# Substitutions in a nanobody against a Massilia PAAR repeat-containing protein

The target is a PAAR repeat-containing protein from Massilia, possibly a single domain of it: MRRHHITLGARTTADGVVTSASSAMSIDGARIALEGDEVSCHGCGATGAIVCTGPRTPERHDGRLVALENDLCACNCATPPRLLPIQRVRYQTVAQDAA

The starting nanobody, numbered sequentially rather than by an antibody scheme: EVQLLESGGGEVQPGGSLRLSCAASGFTLSGHLNSWYRQAPGKQREWVSTIFASGTTAYAESVKGRFTISRDNAKNTLYLQMSSLRAEDTAVYYCAAADPDLGDYSYSWAQLMKYWGQGTLVTVKP

Predicted structure:
Amino acid sequence: MRRHHITLGARTTADGVVTSASSAMSIDGARIALEGDEVSCHGCGATGAIVCTGPRTPERHDGRLVALENDLCACNCATPPRLLPIQRVRYQTVAQDAA
Amino acid sequence: EVQLLESGGGEVQPGGSLRLSCAASGFTLSGHLNSWYRQAPGKQREWVSTIFASGTTAYAESVKGRFTISRDNAKNTLYLQMSSLRAEDTAVYYCAAADPDLGDYSYSWAQLMKYWGQGTLVTVKP
């Protein structure tokens, strides 16, 4: 399956927004987000952080994993929100998880 | 046997400081995502801070600038340095570690954070 890179301004399944992107790399003018970058989570009203999980090629920028589609938001939501990409140009092809 | 053991809780006046420790045995903290959570009476468990394998840290807004998470890999111990404590910080504090075999986008904090400590109580007097 494809896991697209997450960039500044990406949304979450809990109506959150990625509000920082600490890499120097951009896709269509939006910087690529990394593990630990901030998310404003409207679902629980708290600031959260990107948690990289699931199968990936361990692509790193300054020692930090590059955030991908369906990475999690560590926040106060009972179920961790998932990150949703806003670009479809760059992705990793990864092994499909059993759900 | 896998264990996480918190220590360092106690009573403190408003504006005071405490340092919490979480000693891990049976696995290596640095290969895992390590977090502090807290639960005040009558409230849901609240995320406080995370340190990643890279050393990157993240904090809940309510504690940013007052709390510092750190990890001593040689001692296999996670720390939370708390300062400028407020009555609202009164809670049982738990350390947690994510299983390195997270092959699933699983959907509750209990599944994500597989290992939990027993908790240590921090009381900030009113």
């Amino acid at each position: 399956m494809r896991r697209h890179h997450i960039t500044l301004g990406a949304r979450t399944t809990a109506d959150g927004v990625v509000t920082s992107a600490s890499s120097a790399m951009s896709i269509d003018g939006a910087r690529i987000a990394l593990e630990g970058d901030e998310v404003s989570c409207h679902g629980c009203g708290a600031t959260g952080a990107i948690v990289c999980t699931g199968p990936r090629t361990p692509e790193r920028h300054d020692g930090r994993l590059v955030a991908l589609e369906n990475d999690l938001c560590a926040c106060n939501c009972a179920t961790p929100p998932r990150l949703l990409p806003i670009q479809r140009v760059r992705y990793q092809t990864v092994a499909q998880d059993a759900a | 046997e896998v264990q996480l053991l918190e220590s360092g809780g106690g009573e403190v006046q408003p504006g005071g400081s405490l340092r919490l420790s979480c000693a891990a045995s049976g696995f290596t903290l640095s290969g895992h995502l390590n977090s502090w959570y807290r639960q005040a009476p009558g409230k849901q468990r609240e995320w406080v801070s995370t340190i990643f394998a890279s050393g990157t840290t993240a904090y809940a807004e309510s504690v940013k600038g007052r709390f510092t998470i750190s990890r001593d890999n040689a001692k296999n111990t996670l720390y939370l340095q708390m300062s400028s404590l407020r009555a609202e910080d009164t809670a049982v504090y738990y350390c947690a570690a994510a299983d390195p075999d997270l092959g699933d986008y699983s959907y509750s904090w209990a599944q994500l954070m597989k290992y939990w400590g027993q908790g240590t109580l921090v009381t900030v007097k009113p």

Nothing here is measured in the lab: all structures and all effects on binding are computed predictions.

## Glutamate in place of Trp109

The binder's Trp109, in CDR3, lies against the target's Ala74, Ala78 and Pro80 and hydrogen-bonds to the backbone of Cys77. With glutamate there, predicted affinity worsens, and the parent sequence stays.

The candidate has no reliable pose to inspect. A carboxylate is probably a poor partner for alanine and proline, and it cannot donate a hydrogen bond as the indole does.

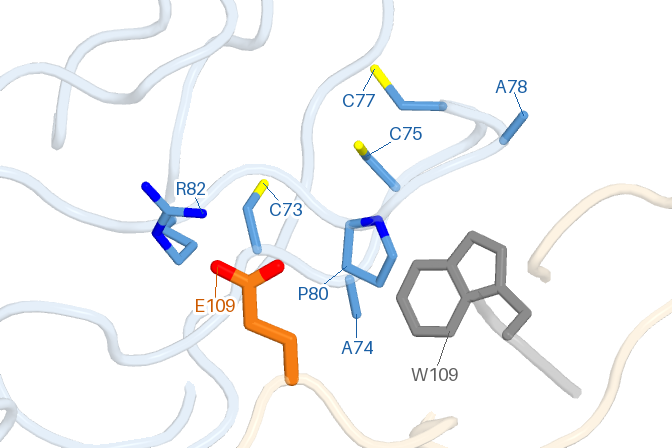
Glutamate (orange) in place of Trp109 (gray), overlaid on the parent's pose, with target residues in blue, including Ala74, Cys77, Ala78 and Pro80. Each close-up shows one of several predicted models, with close polar atoms joined by dashes; only those that persist from model to model count as bonds in the text.

## Glutamate in place of Thr56

Thr56, in the binder's CDR2, rests against the target's Arg64. With glutamate, the binder is expected to bind less avidly, so threonine stays.

One might anticipate a salt bridge to the arginine, but the modelled complex is too uncertain to show one. The target's Glu35 is also nearby and may repel the added charge.

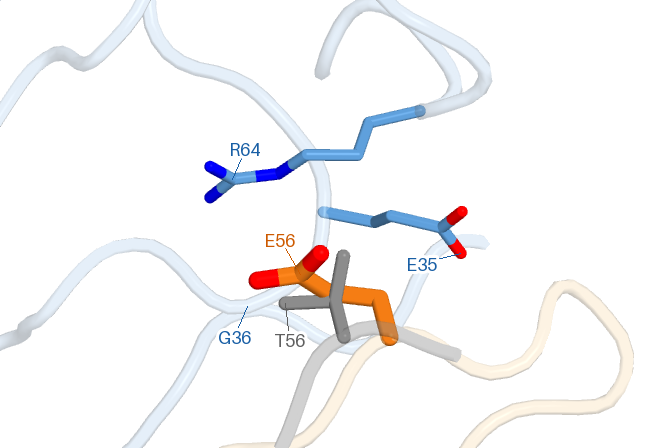
Glutamate in place of Thr56, with target Glu35, Gly36 and Arg64.

## Phenylalanine in place of Trp109

This substitution puts a smaller ring where the binder's indole meets the target's Ala74, Cys77, Ala78 and Pro80. Predicted affinity is roughly retained, and the parent sequence is unchanged.

Phenylalanine keeps only the Pro80 contact, while the binder's Glu61 gains a backbone hydrogen bond to the target's Thr47. Set beside the glutamate result, this suggests that an aromatic face matters more than the indole's hydrogen bond, although the gain elsewhere may compensate.

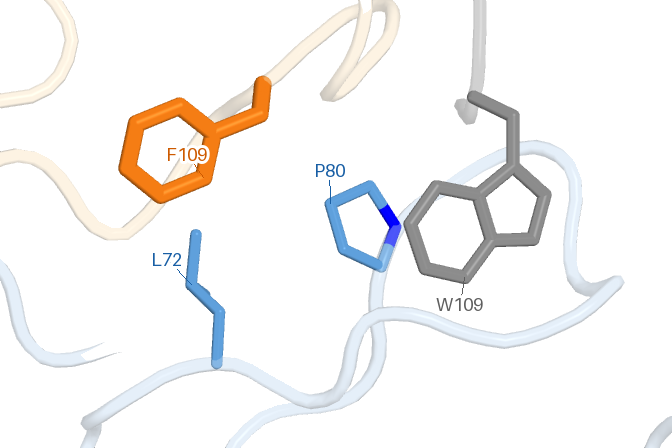
Phenylalanine in place of Trp109, with the parent overlaid on the new pose, beside target Leu72 and Pro80.

## Glutamate in place of Phe52

The binder's Phe52, in CDR2, covers the target's Glu35, Gly36 and Val51. The glutamate variant is predicted to engage the target far less strongly than the parent sequence and is dropped.

It cannot be placed with confidence. Most likely the substitution removes nonpolar cover from Gly36 and Val51 while bringing a like charge up to Glu35.

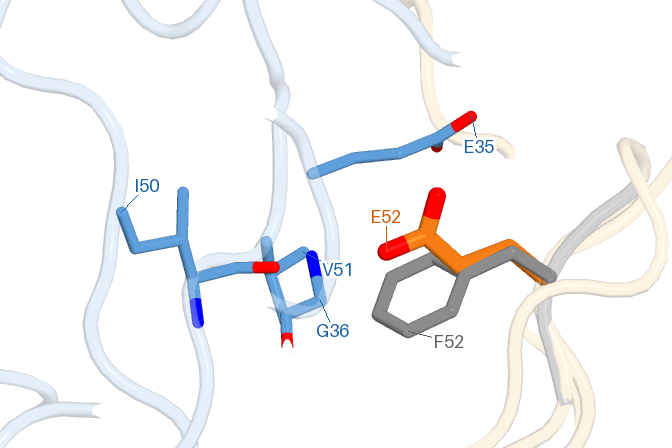
Glutamate in place of Phe52, overlaid on the parent's pose, with target Glu35, Gly36, Ile50 and Val51.

## Threonine in place of Ser106

Ser106, in the binder's CDR3, makes no consistent contact with the target. With threonine, computed affinity improves, and this candidate becomes the parent sequence.

The new side chain grazes the target's Thr53 and Leu72. Its extra methyl group plausibly suits that partly nonpolar surface, and its beta branching may steady the loop.

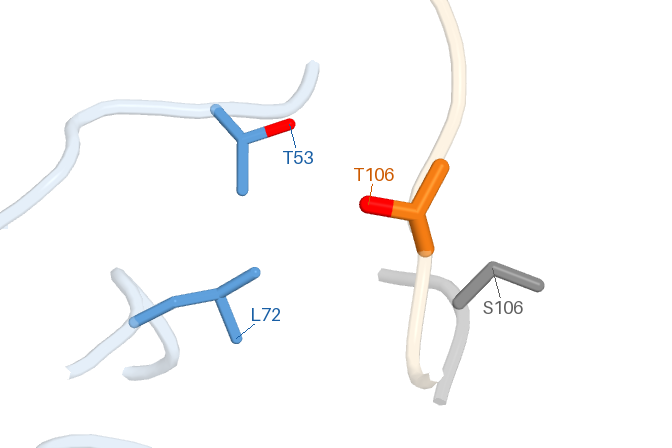
Threonine in place of Ser106, with target Thr53 and Leu72.

## Asparagine in place of Ser108

The binder's Ser108, in CDR3, only brushes the target's Pro80. With asparagine, the prediction is for less avid binding, so serine stays.

Asn108 finds no lasting contact, and its neighbour Trp109 loses its packing against the target's Cys75 and its hydrogen bonds to the backbone of Cys77 and Ala78. A small residue here may help seat the tryptophan.

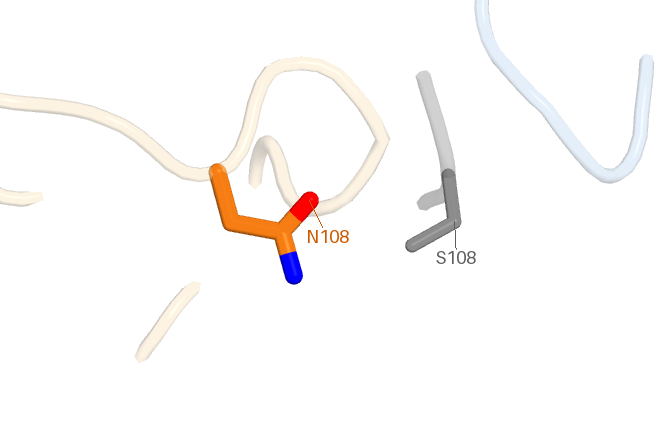
Asparagine in place of Ser108, with the parent overlaid on the new pose and no target residue near enough to draw.

## Threonine in place of Tyr107

Tyr107, in the binder's CDR3, leans on the target's Arg82. Threonine leaves predicted affinity diminished relative to the parent sequence and is not kept.

It makes only glancing contact with the target's Thr79 and Pro80. An aromatic ring offers arginine a broad surface and potential cation–π attraction, which a short side chain presumably cannot replace.

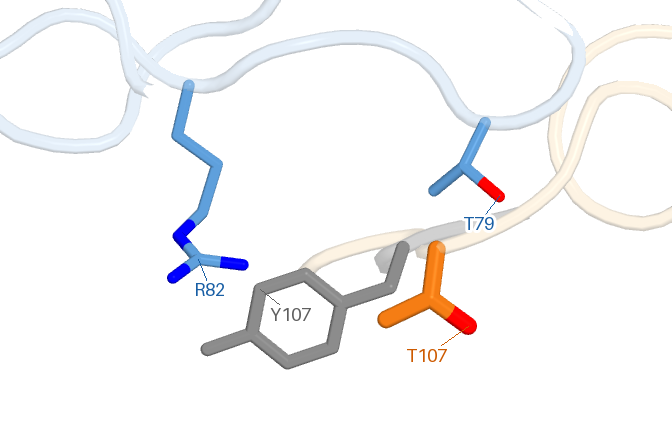
Threonine in place of Tyr107, with target Thr79 and Arg82.

## Glutamate in place of Asp101

The binder's Asp101 sits in CDR3 without a stable target contact. The glutamate variant is modelled as engaging less strongly than the parent sequence and is set aside.

Glu101 makes no stable contact either, but the binder's Trp109 comes off the target's Cys75. Since the charge is unchanged, the extra length may be disturbing the loop's shape.

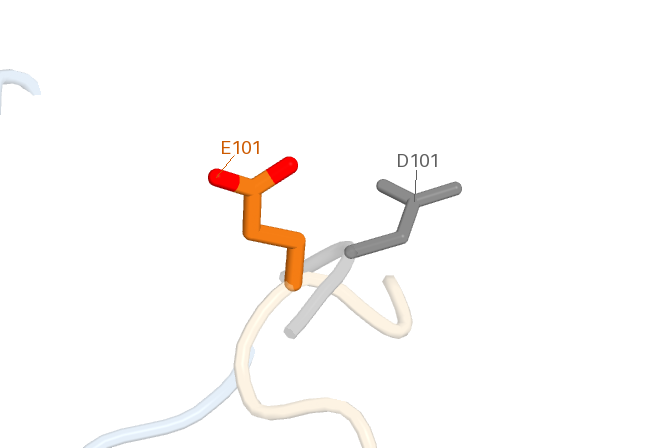
Glutamate in place of Asp101, with no target residue near enough to draw.

## Lysine in place of Phe52

Here a positive charge replaces the binder's ring over the target's Glu35, Gly36 and Val51. Predicted affinity worsens sharply, and phenylalanine stays.

Lysine could in principle pair with Glu35, but no dependable pose emerges. With either charge faring so poorly, the loss of the flat hydrophobic ring is the likeliest common cause.

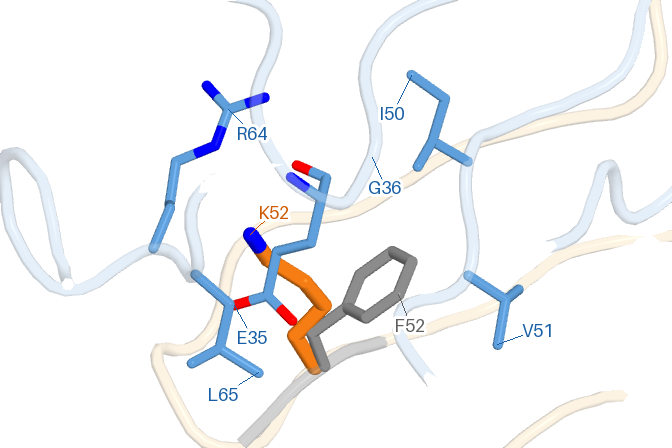
Lysine in place of Phe52, overlaid on the parent's pose, with target residues including Glu35, Gly36, Val51 and Arg64.

## Threonine in place of Gly103

Gly103, in the binder's CDR3, just reaches the target's Pro55. With threonine, the binder is expected to bind more avidly, and the substitution joins Thr106 in the parent sequence.

Thr103 lightly touches the target's Gly54 and Pro55, while the binder's Leu112 loses its packing with the target's Leu72. These contacts hardly explain the gain; replacing a flexible glycine may help preorganize the loop.

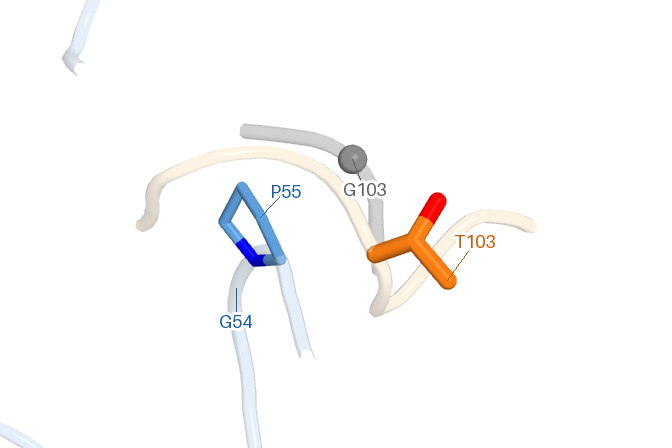
Threonine in place of Gly103, with target Gly54 and Pro55.

## Leucine in place of Met113

The binder's Met113, late in CDR3, has no persistent contact with the target. Leucine raises predicted affinity above that of the parent sequence and is carried forward.

It also stays off the target, so the contacts offer no explanation. Better packing within the nanobody is one possibility.

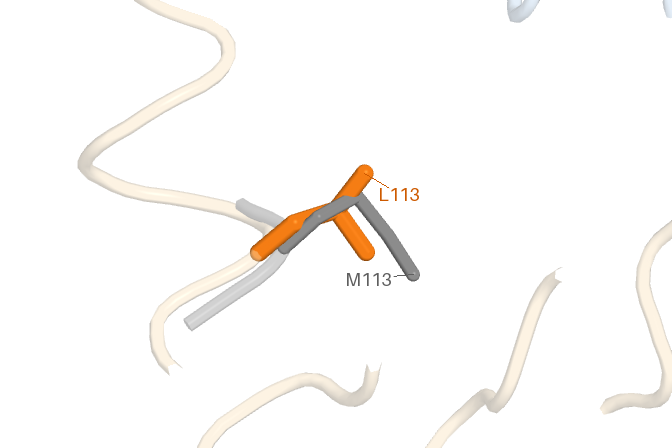
Leucine in place of Met113, with no target residue near enough to draw.

## Aspartate in place of Thr106

In the current parent sequence, Thr106 sits against the target's Thr53 and Leu72. The aspartate variant is predicted to engage far less strongly and is dropped.

Asp106 merely skims the target's Gly54. The binder's Tyr105 leaves the target's Met1 and Pro55, and Trp109 loses its hydrogen bond to the Ala78 backbone, though the binder's Ser54 gains one to the target's Glu35. A charge is probably costly beside Leu72, and avoiding that surface may unsettle much of CDR3.

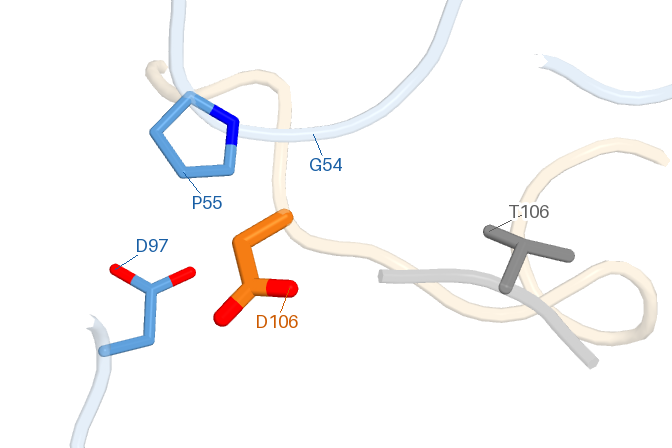
Aspartate in place of Thr106, with the parent overlaid on the new pose, beside target Gly54, Pro55 and Asp97.

## Glutamate in place of Gln111

Gln111, in the binder's CDR3, has no regular partner on the target. With glutamate, computed affinity is more or less maintained, and the parent sequence keeps glutamine.

Glu111 likewise has no partner, although the binder's Tyr105 picks up contact with the target's Gly54. The charge is presumably tolerated because it stays out of the interface.

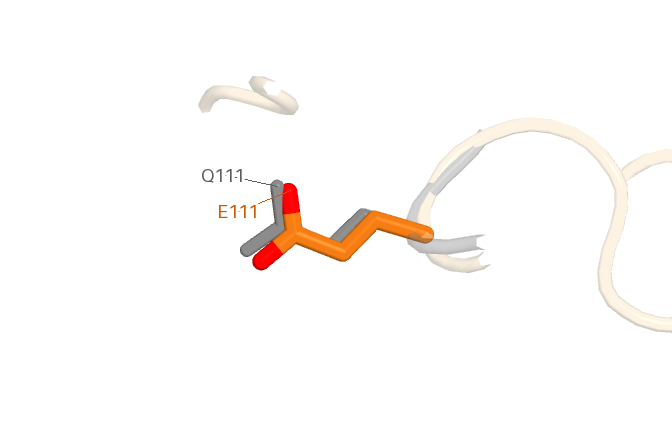
Glutamate in place of Gln111, with no target residue near enough to draw.

## Asparagine in place of Thr106

This candidate puts a neutral amide where the binder's threonine meets the target's Thr53 and Leu72. It is expected to bind far less avidly, so threonine remains.

Asn106 only grazes the target's Arg82, and the interface shifts. The binder's Trp47 trades the target's Ala74 for Thr47, and the binder's Leu112 leaves the target's Val51. In CDR3, Leu102 gains a backbone-to-backbone hydrogen bond with the target's Gly54, and Tyr107 meets the target's Leu72. Charge alone therefore seems insufficient to explain the aspartate result: both side chains are longer and more polar than threonine and lack its methyl group.

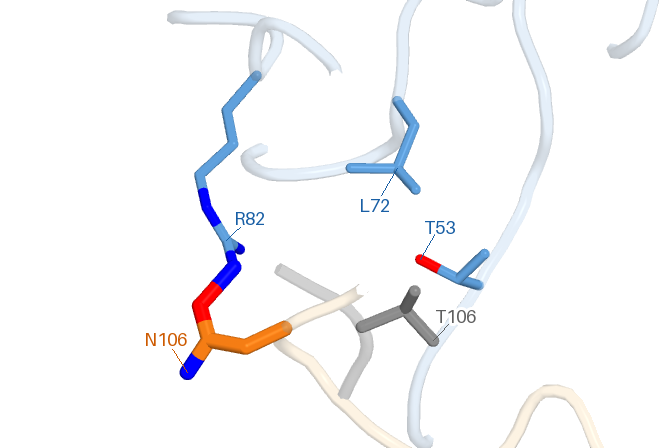
Asparagine in place of Thr106, with target Thr53, Leu72 and Arg82.

## Tryptophan in place of Leu112

The binder's Leu112, in CDR3, makes a hydrophobic contact with the target's Val51. With tryptophan, predicted affinity falls far below that of the parent sequence, and leucine stays.

The indole reaches both Val51 and Leu72 on the target. The binder's Ser54 also gains a hydrogen bond to the target's Glu35, and Trp109 adds packing against Ala78. However, the binder's Thr106 loses the target's Thr53 and Leu72, which suggests that the bulky ring crowds out a more valuable interaction.

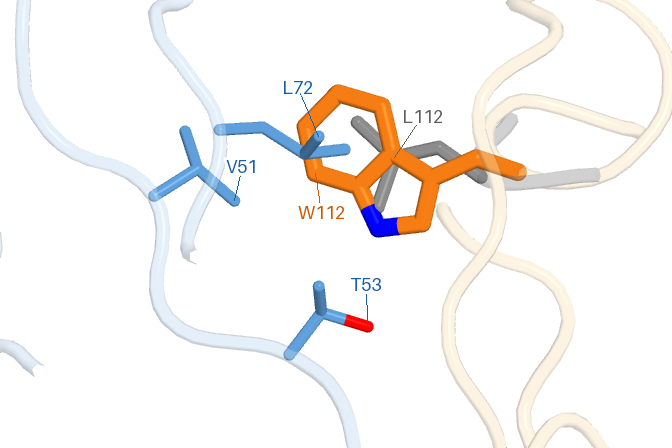
Tryptophan in place of Leu112, with target Val51, Thr53 and Leu72.

## Phenylalanine in place of His32

His32, in the binder's CDR1, is in marginal contact with the target's Cys52. The phenylalanine variant is modelled as engaging less strongly than the parent sequence and is not kept.

Phe32 holds no steady contact with the target. So small a change in contacts explains little, though histidine's polarity may suit this edge of the interface.

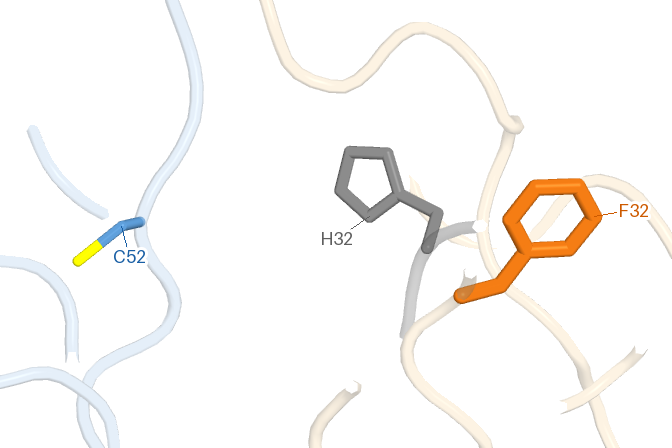
Phenylalanine in place of His32, with target Cys52.

## The final design and what the predictions favor

The best design carries threonine in place of Gly103, threonine in place of Ser106 and leucine in place of Met113: EVQLLESGGGEVQPGGSLRLSCAASGFTLSGHLNSWYRQAPGKQREWVSTIFASGTTAYAESVKGRFTISRDNAKNTLYLQMSSLRAEDTAVYYCAAADPDLTDYTYSWAQLLKYWGQGTLVTVKP

Its predicted binding is far better than that of the starting nanobody, and its interface is modelled with confidence.

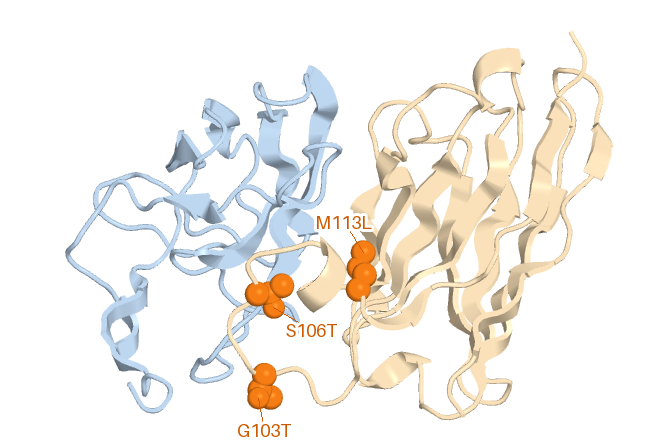
The whole final complex, with the target pale blue, the binder pale orange and the side chains that differ from the start as orange spheres.

The predictions favor a binder that covers the target's small nonpolar patches with closely fitting side chains. They prefer phenylalanine at binder position 52, over the target's Glu35, Gly36 and Val51, and tyrosine at 107, against the target's Arg82. Position 109 appears to need an aromatic ring on the target's Pro80, with tryptophan and phenylalanine about equal. Around the target's Val51, Thr53 and Leu72, moderate size does best: threonine at binder position 106 and leucine at 112. The binder's Thr103 and Leu113 help with little or no direct contact, perhaps by shaping CDR3.

Other contacts go untested by substitution. In the binder's framework, Trp47 lies across the target's Gly48, Ala49, Ala74 and Cys75, and Lys64 forms a salt bridge with the target's Glu38. In its loops, Leu33 meets the target's Val51, and Tyr105 its Met1 and Pro55.

On the binder, the predictions argue most strongly against a charge at 52, aspartate or asparagine at 106, and tryptophan at 112. They also disfavor glutamate at 56 or 109 and threonine at 107. Even His32, Asp101 and Ser108, at or beyond the edge of the interface, are preferred over the replacements tried.